# Substitutions in a minibinder against a Planctomycetota four helix bundle protein

The target is a four helix bundle protein from a Planctomycetota bacterium.

Target sequence: MRFEELRVWQEARKLVRDVHVALKHLRNDAGLGDQMRRAAISVVSNIAEGNDRGTSREFRQFLIIARGSCGELRAQLYVASDLGYLDEGRFTELTTQASVLSKMLSAFIASLTKQ

Starting binder sequence: MRSILRKKLKKIVYFLINKKPKKADKVIKEVIRFLKRQGYPASTISDAEIILDVLYDAVRVKGSDDPEFLDNIVDTYVDYIEEVLAQ

This is the structural model for those sequences.
Amino acid sequence: MRFEELRVWQEARKLVRDVHVALKHLRNDAGLGDQMRRAAISVVSNIAEGNDRGTSREFRQFLIIARGSCGELRAQLYVASDLGYLDEGRFTELTTQASVLSKMLSAFIASLTKQ
Amino acid sequence: MRSILRKKLKKIVYFLINKKPKKADKVIKEVIRFLKRQGYPASTISDAEIILDVLYDAVRVKGSDDPEFLDNIVDTYVDYIEEVLAQ
């Protein structure tokens, strides 16, 4: 199964794009934007790598890492909003996307632990 | 309710293991329309869609080689949907 066909991967890909768009003009941010971009890319990358490892156990491990990165991004969205780097509409849109993705990852992880 | 959900999710799984994803997606849409007709809030419908999207991925990743997995995954995802509906 190709990772491009996974709905969870497609959702992560959309989040990466939307994070980059939201941060496109951010300057003098003490590196927060780069950290957020890295966290978003980590989500999509770990889903893809976990899928391509070929075992449910390995996939589950990478999905847990992806969920961790999604949580990191979600925390950073609050910081970016508090510092005035994101307007309220963007903050709400991105945190909703991150929350949806975290729910998808949690359900997927749970499915892979039951035999 | 559970009987209906179980029948629909079994059908989704059947189409996915037989490489008929368009038909599986049609059944997913049927479940969502049914839940909307029952009057569930939009947030509940959204959570049910998340669960069905993950079922779609999980079945396609795991494949058809383990009948016990396939029976368990249907009941597991019916449980997830029922939990969301009870909120």

All structures and binding effects described here are computed rather than measured.

## 1. Y77H

Y77H leaves predicted binding about unchanged, and the starting design remains the template. On binder helix 4, Y77 rests against target S111 and hydrogen bonds to it, whereas the shorter histidine only grazes that serine. These contacts appear to contribute little in this background.

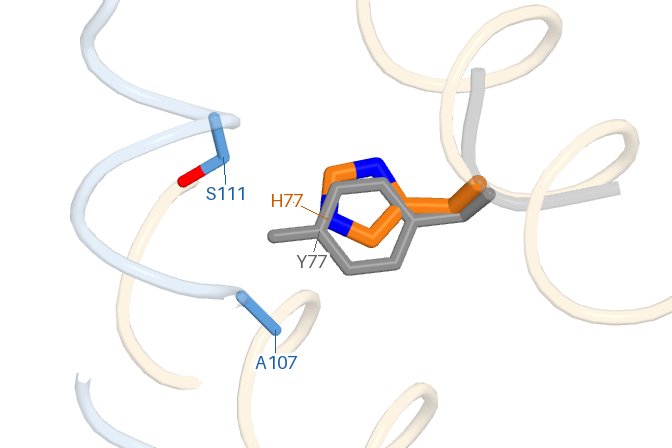
Y77H near target A107 and S111, with the old side chain in gray, the new one in orange and target residues in blue. Throughout, dashed lines are the polar contacts of just the one model drawn; the text follows the consensus of the predictions, so the two can differ.

## 2. V61F

V61F gives a predicted gain and becomes the template. On binder helix 3, valine contacts only target F59, while phenylalanine also reaches T55 and S56. The larger ring probably helps by covering surface that valine leaves exposed.

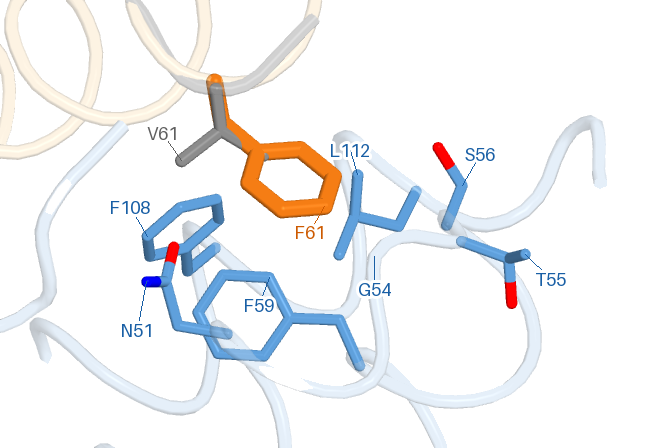
V61F among target residues including T55, S56 and F59.

## 3. S43Q

With S43Q, the variant scores level with the template and is not kept. Binder S43, on helix 3, has no lasting contact with the target, and glutamine merely brushes target K103, consistent with a position at the margin of the interface.

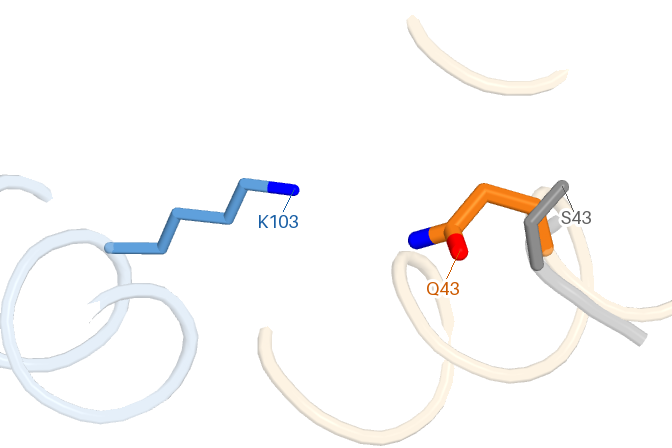
S43Q beside target K103.

## 4. D53E+R60Q+F61R+F69Y

D53E+R60Q+F61R+F69Y underperforms in silico and is discarded. Binder E53 retains the salt bridge to target R7, but Q60 loses the one to target E5 while still touching M1. Binder R61 stays against target F59 and trades packing on T55 and S56 for a hydrogen bond to N51. On binder helix 4, Y69 gives up the contact that phenylalanine makes with target S111.

Elsewhere, binder K62 and Y80 gain hydrogen bonds to the target backbone at G54 and S111, respectively. These apparently do not offset the losses, although no single substitution can be blamed from this variant.

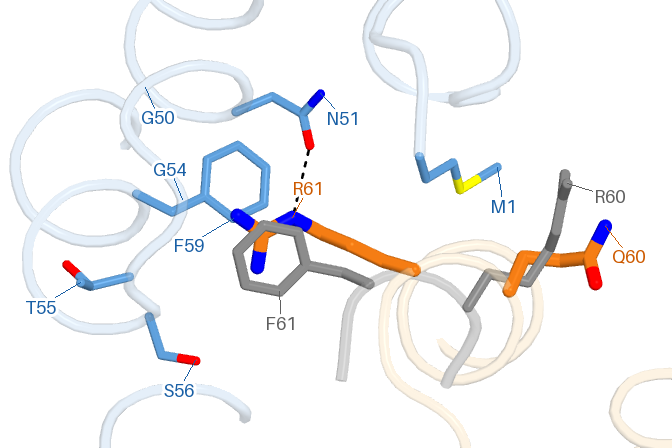
F61R and R60Q with target residues including M1, N51, T55, S56 and F59.

## 5. D57W

D57W causes a large predicted loss, so the template stands. Binder D57, on helix 3, lies against target L6, R7 and F108 and hydrogen bonds to the backbone of R7 and V8. With tryptophan, the binder cannot be placed reliably. A carboxylate is well suited to accepting hydrogen bonds from backbone amides, and the bulky indole probably both removes those bonds and crowds the site.

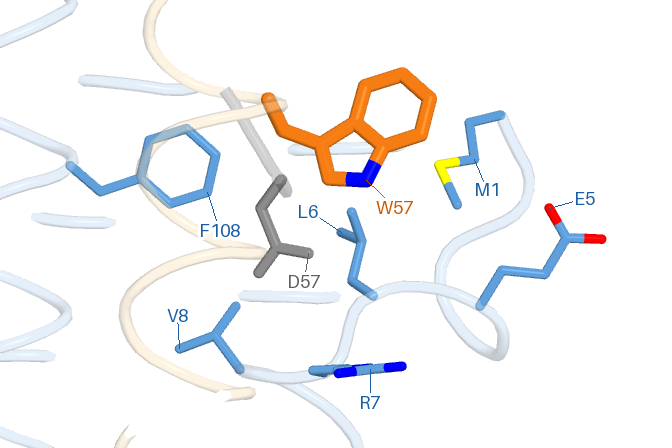
D57W with target residues including L6, R7, V8 and F108.

## 6. F61Q

The modelled interaction gets much weaker with F61Q, which is dropped. Glutamine still contacts target F59 but no longer covers T55 and S56. A flexible, polar amide seems a poor replacement for the broad nonpolar face of the ring.

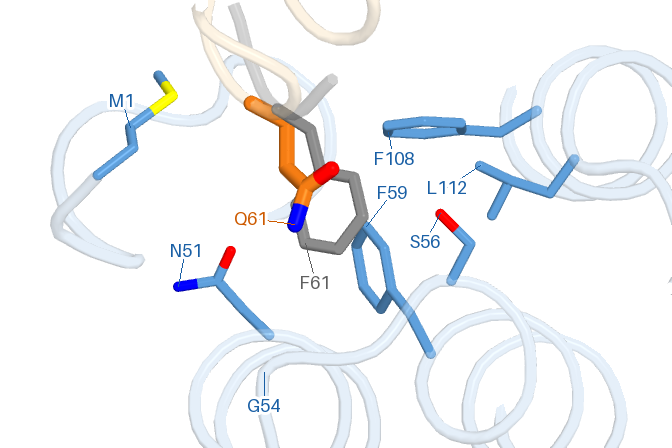
F61Q near target S56, F59, F108 and L112.

## 7. K62Q

K62Q is neutral by the score, and the template keeps its lysine. Either side chain at this position on binder helix 3 hydrogen bonds to target S56, which suggests that the positive charge is dispensable.

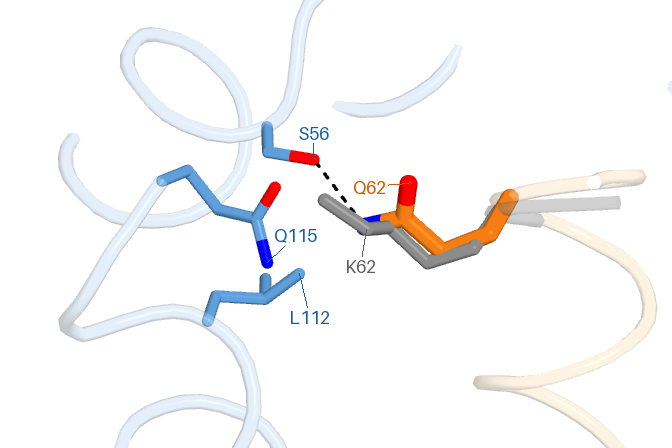
K62Q with target S56, L112 and Q115.

## 8. F61M

F61M is inferior by the score and is not adopted. Methionine keeps the contact with target F59 and adds F108, but loses T55 and S56. Because it is also nonpolar, the result suggests that the shape of the ring matters as well as its hydrophobicity.

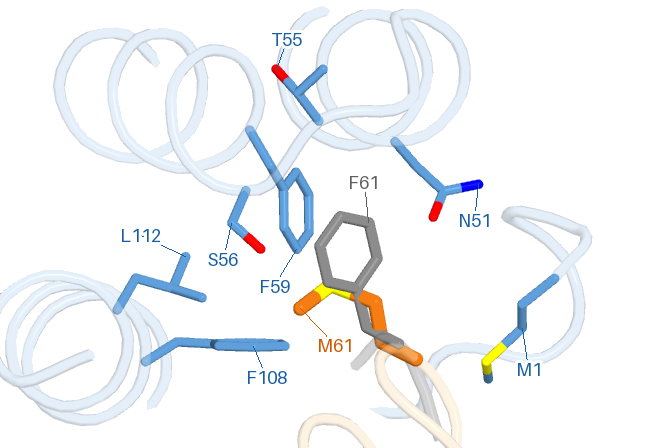
F61M among target residues including T55, S56, F59 and F108.

## 9. D57V

D57V underperforms by a wide margin in silico and is set aside. No dependable binding geometry emerges, so the new contacts are unknown. Valine is close to aspartate in size, but its side chain cannot hydrogen bond to the backbone of target R7 and V8. Excess bulk is therefore unlikely to be the only problem in replacing binder D57.

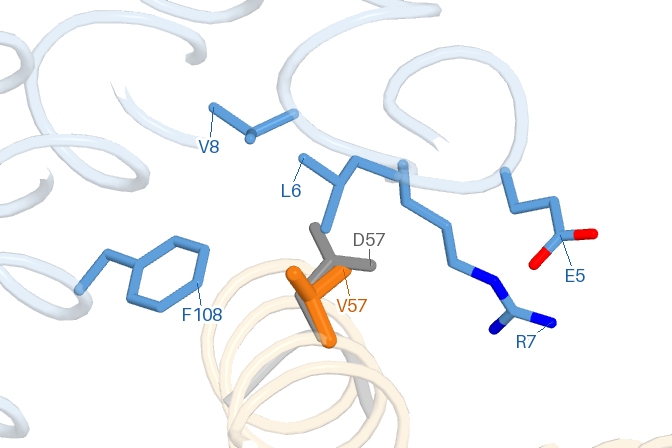
D57V laid onto the template's pose, with target E5, L6, R7, V8 and F108.

## 10. I50S+V54M+R60Y+F69H

A large predicted loss follows from I50S+V54M+R60Y+F69H, and none of these substitutions is kept. In the template, binder I50 sits against target V100, K103 and M104, and its helix 3 neighbor V54 against target M104, A107 and F108. Binder R60 pairs with target E5 and touches M1, while binder F69 contacts target S111. The variant's placement is too uncertain to assign contacts. Disturbed nonpolar packing and removal of the salt bridge are both plausible causes, but they cannot be separated.

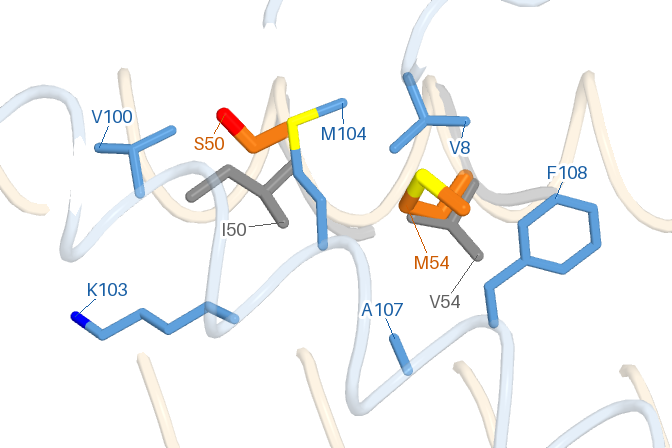
V54M and I50S with target residues including V100, K103, M104, A107 and F108.

## 11. F61L

F61L is far inferior by the score, and phenylalanine stays. Like methionine, leucine contacts target F59 and F108 without covering T55 and S56. In addition, binder A58 loses its packing against target F108, and binder K62 its hydrogen bond to target S56. The branched side chain may unsettle its neighbors, which could explain why it fares worse than methionine.

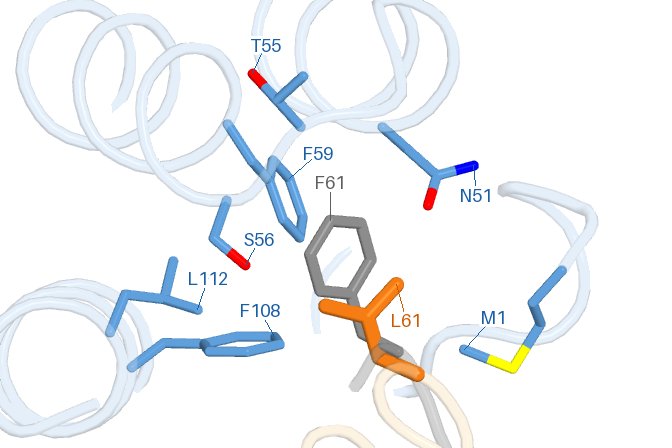
F61L near target T55, S56, F59 and F108.

## 12. D25E+I28A+D47Q+R60F

With D25E+I28A+D47Q+R60F, the modelled interaction gets weaker and the template is unchanged. On binder helix 2, E25 preserves the salt bridge to target R7, while A28 loses a marginal contact with the same arginine. On binder helix 3, Q47 gives up the salt bridge to target K103, and F60 gives up the one to target E5 while still lying against M1. The lost charge pairs may account for the result, but neither is tested alone.

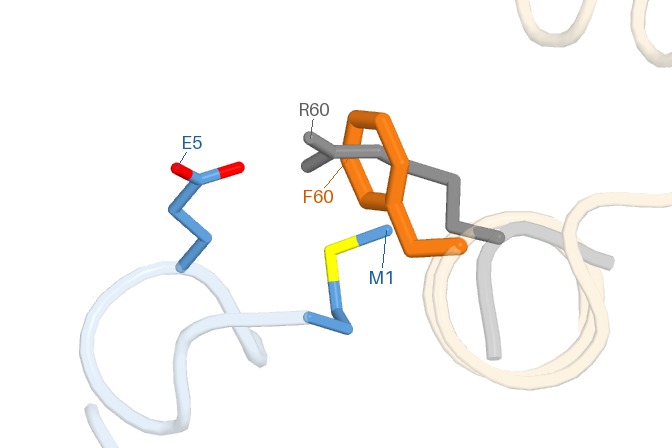
R60F beside target M1 and E5.

## 13. D57S

D57S produces a large predicted loss and is rejected. Again, the complex cannot be modelled with confidence. Serine can form hydrogen bonds, but its short, neutral side chain probably cannot reproduce the carboxylate's hold on the backbone of target R7 and V8.

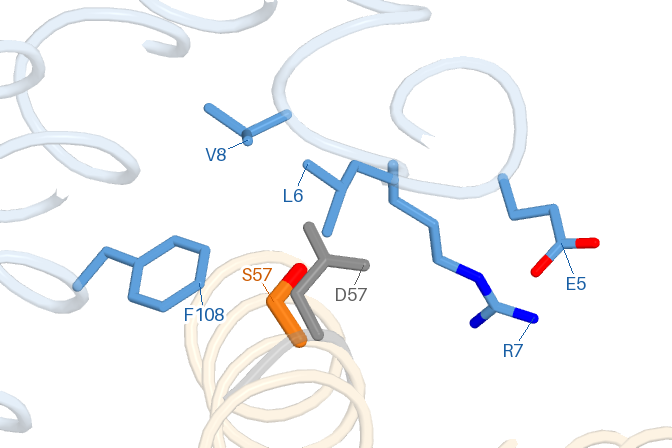
D57S laid onto the template's pose, with target E5, L6, R7, V8 and F108.

## 14. D53E

D53E alone underperforms in silico and is not retained. At this site on binder helix 3, both acids pack against target R7 and form a salt bridge with it, so the contacts do not explain the difference. The substitution may also contribute to the loss in variant 4.

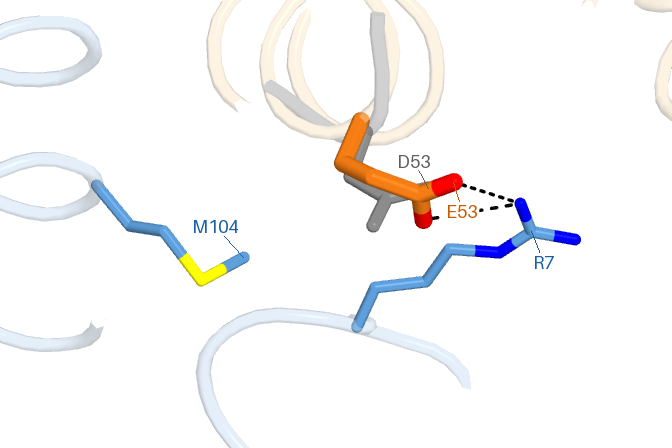
D53E with target R7 and M104.

## 15. D25Q

D25Q makes the modelled interaction much weaker, and aspartate is kept. Binder D25 forms a salt bridge with target R7, whereas neutral glutamine has no persistent target contact. This suggests that R7 favors an acidic partner on binder helix 2 even when binder D53 already supplies one.

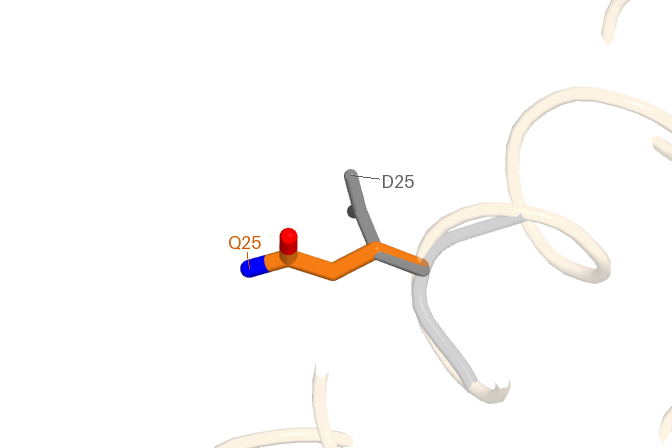
D25Q with the old binder laid onto the new pose and no target residue close enough to be drawn.

## 16. I50N

I50N is superior by the score and joins V61F in the template. Isoleucine contacts target V100, K103 and M104, while asparagine retains only M104. Binder D47 also loses its salt bridge to target K103, and binder K62 its hydrogen bond to target S56. On binder helix 4, however, Y77 gains a hydrogen bond to the backbone of target A107, and Y80 comes to rest against that alanine. The benefit may therefore be indirect, arising from a shift that seats helix 4 better.

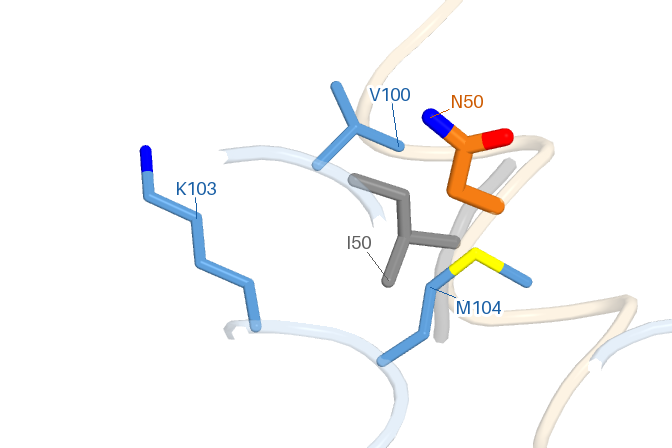
I50N with target V100, K103 and M104.

## 17. K23E+I51L+K62L+D65T

K23E+I51L+K62L+D65T outperforms the template in silico, and all four substitutions are carried forward. Binder K62 only grazes target S56 in the template, whereas leucine packs against target L112. Binder L51, on helix 3, gains a faint contact with target A107. Binder positions 23, on helix 2, and 65, in a loop, have no stable target contact before or after. The new nonpolar contact at position 62 is a plausible contributor, but no variant isolates it.

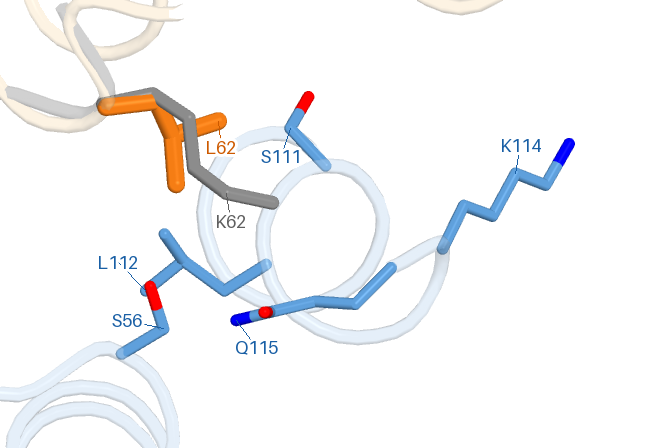
K62L with target S56, S111, L112, K114 and Q115.

## Final design and target preferences

The best design carries K23E+I50N+I51L+V61F+K62L+D65T. It shows a large predicted gain over the starting design, and its interface is modelled with confidence.

Final binder sequence: MRSILRKKLKKIVYFLINKKPKEADKVIKEVIRFLKRQGYPASTISDAENLLDVLYDAVRFLGSTDPEFLDNIVDTYVDYIEEVLAQ

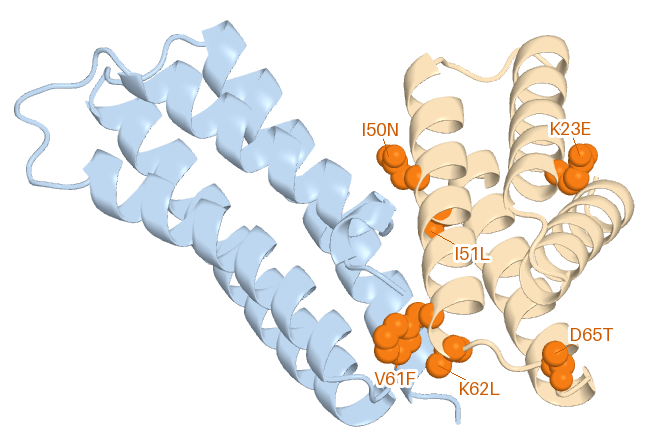
The final complex, with the target in pale blue, the binder in pale orange and side chains that differ from the start as orange spheres.

The predictions favor a binder that surrounds target R7 with aspartates: D25 and D53 for salt bridges, and D57 for hydrogen bonds to the target backbone at R7 and V8. They also favor phenylalanine at binder position 61, where the ring covers target T55, S56, F59 and, in the final design, L112.

The best design also places nonpolar V54, A58 and L62 along target M104, A107, F108 and L112, and pairs binder R60 with target E5, although these individual contributions are unresolved. At binder position 50, asparagine is preferred to isoleucine despite its smaller contact footprint.

The predictions argue most strongly against replacing binder D57, neutralizing D25, or exchanging the F61 ring for a polar or aliphatic side chain. Even lengthening binder D53 to glutamate is disfavored.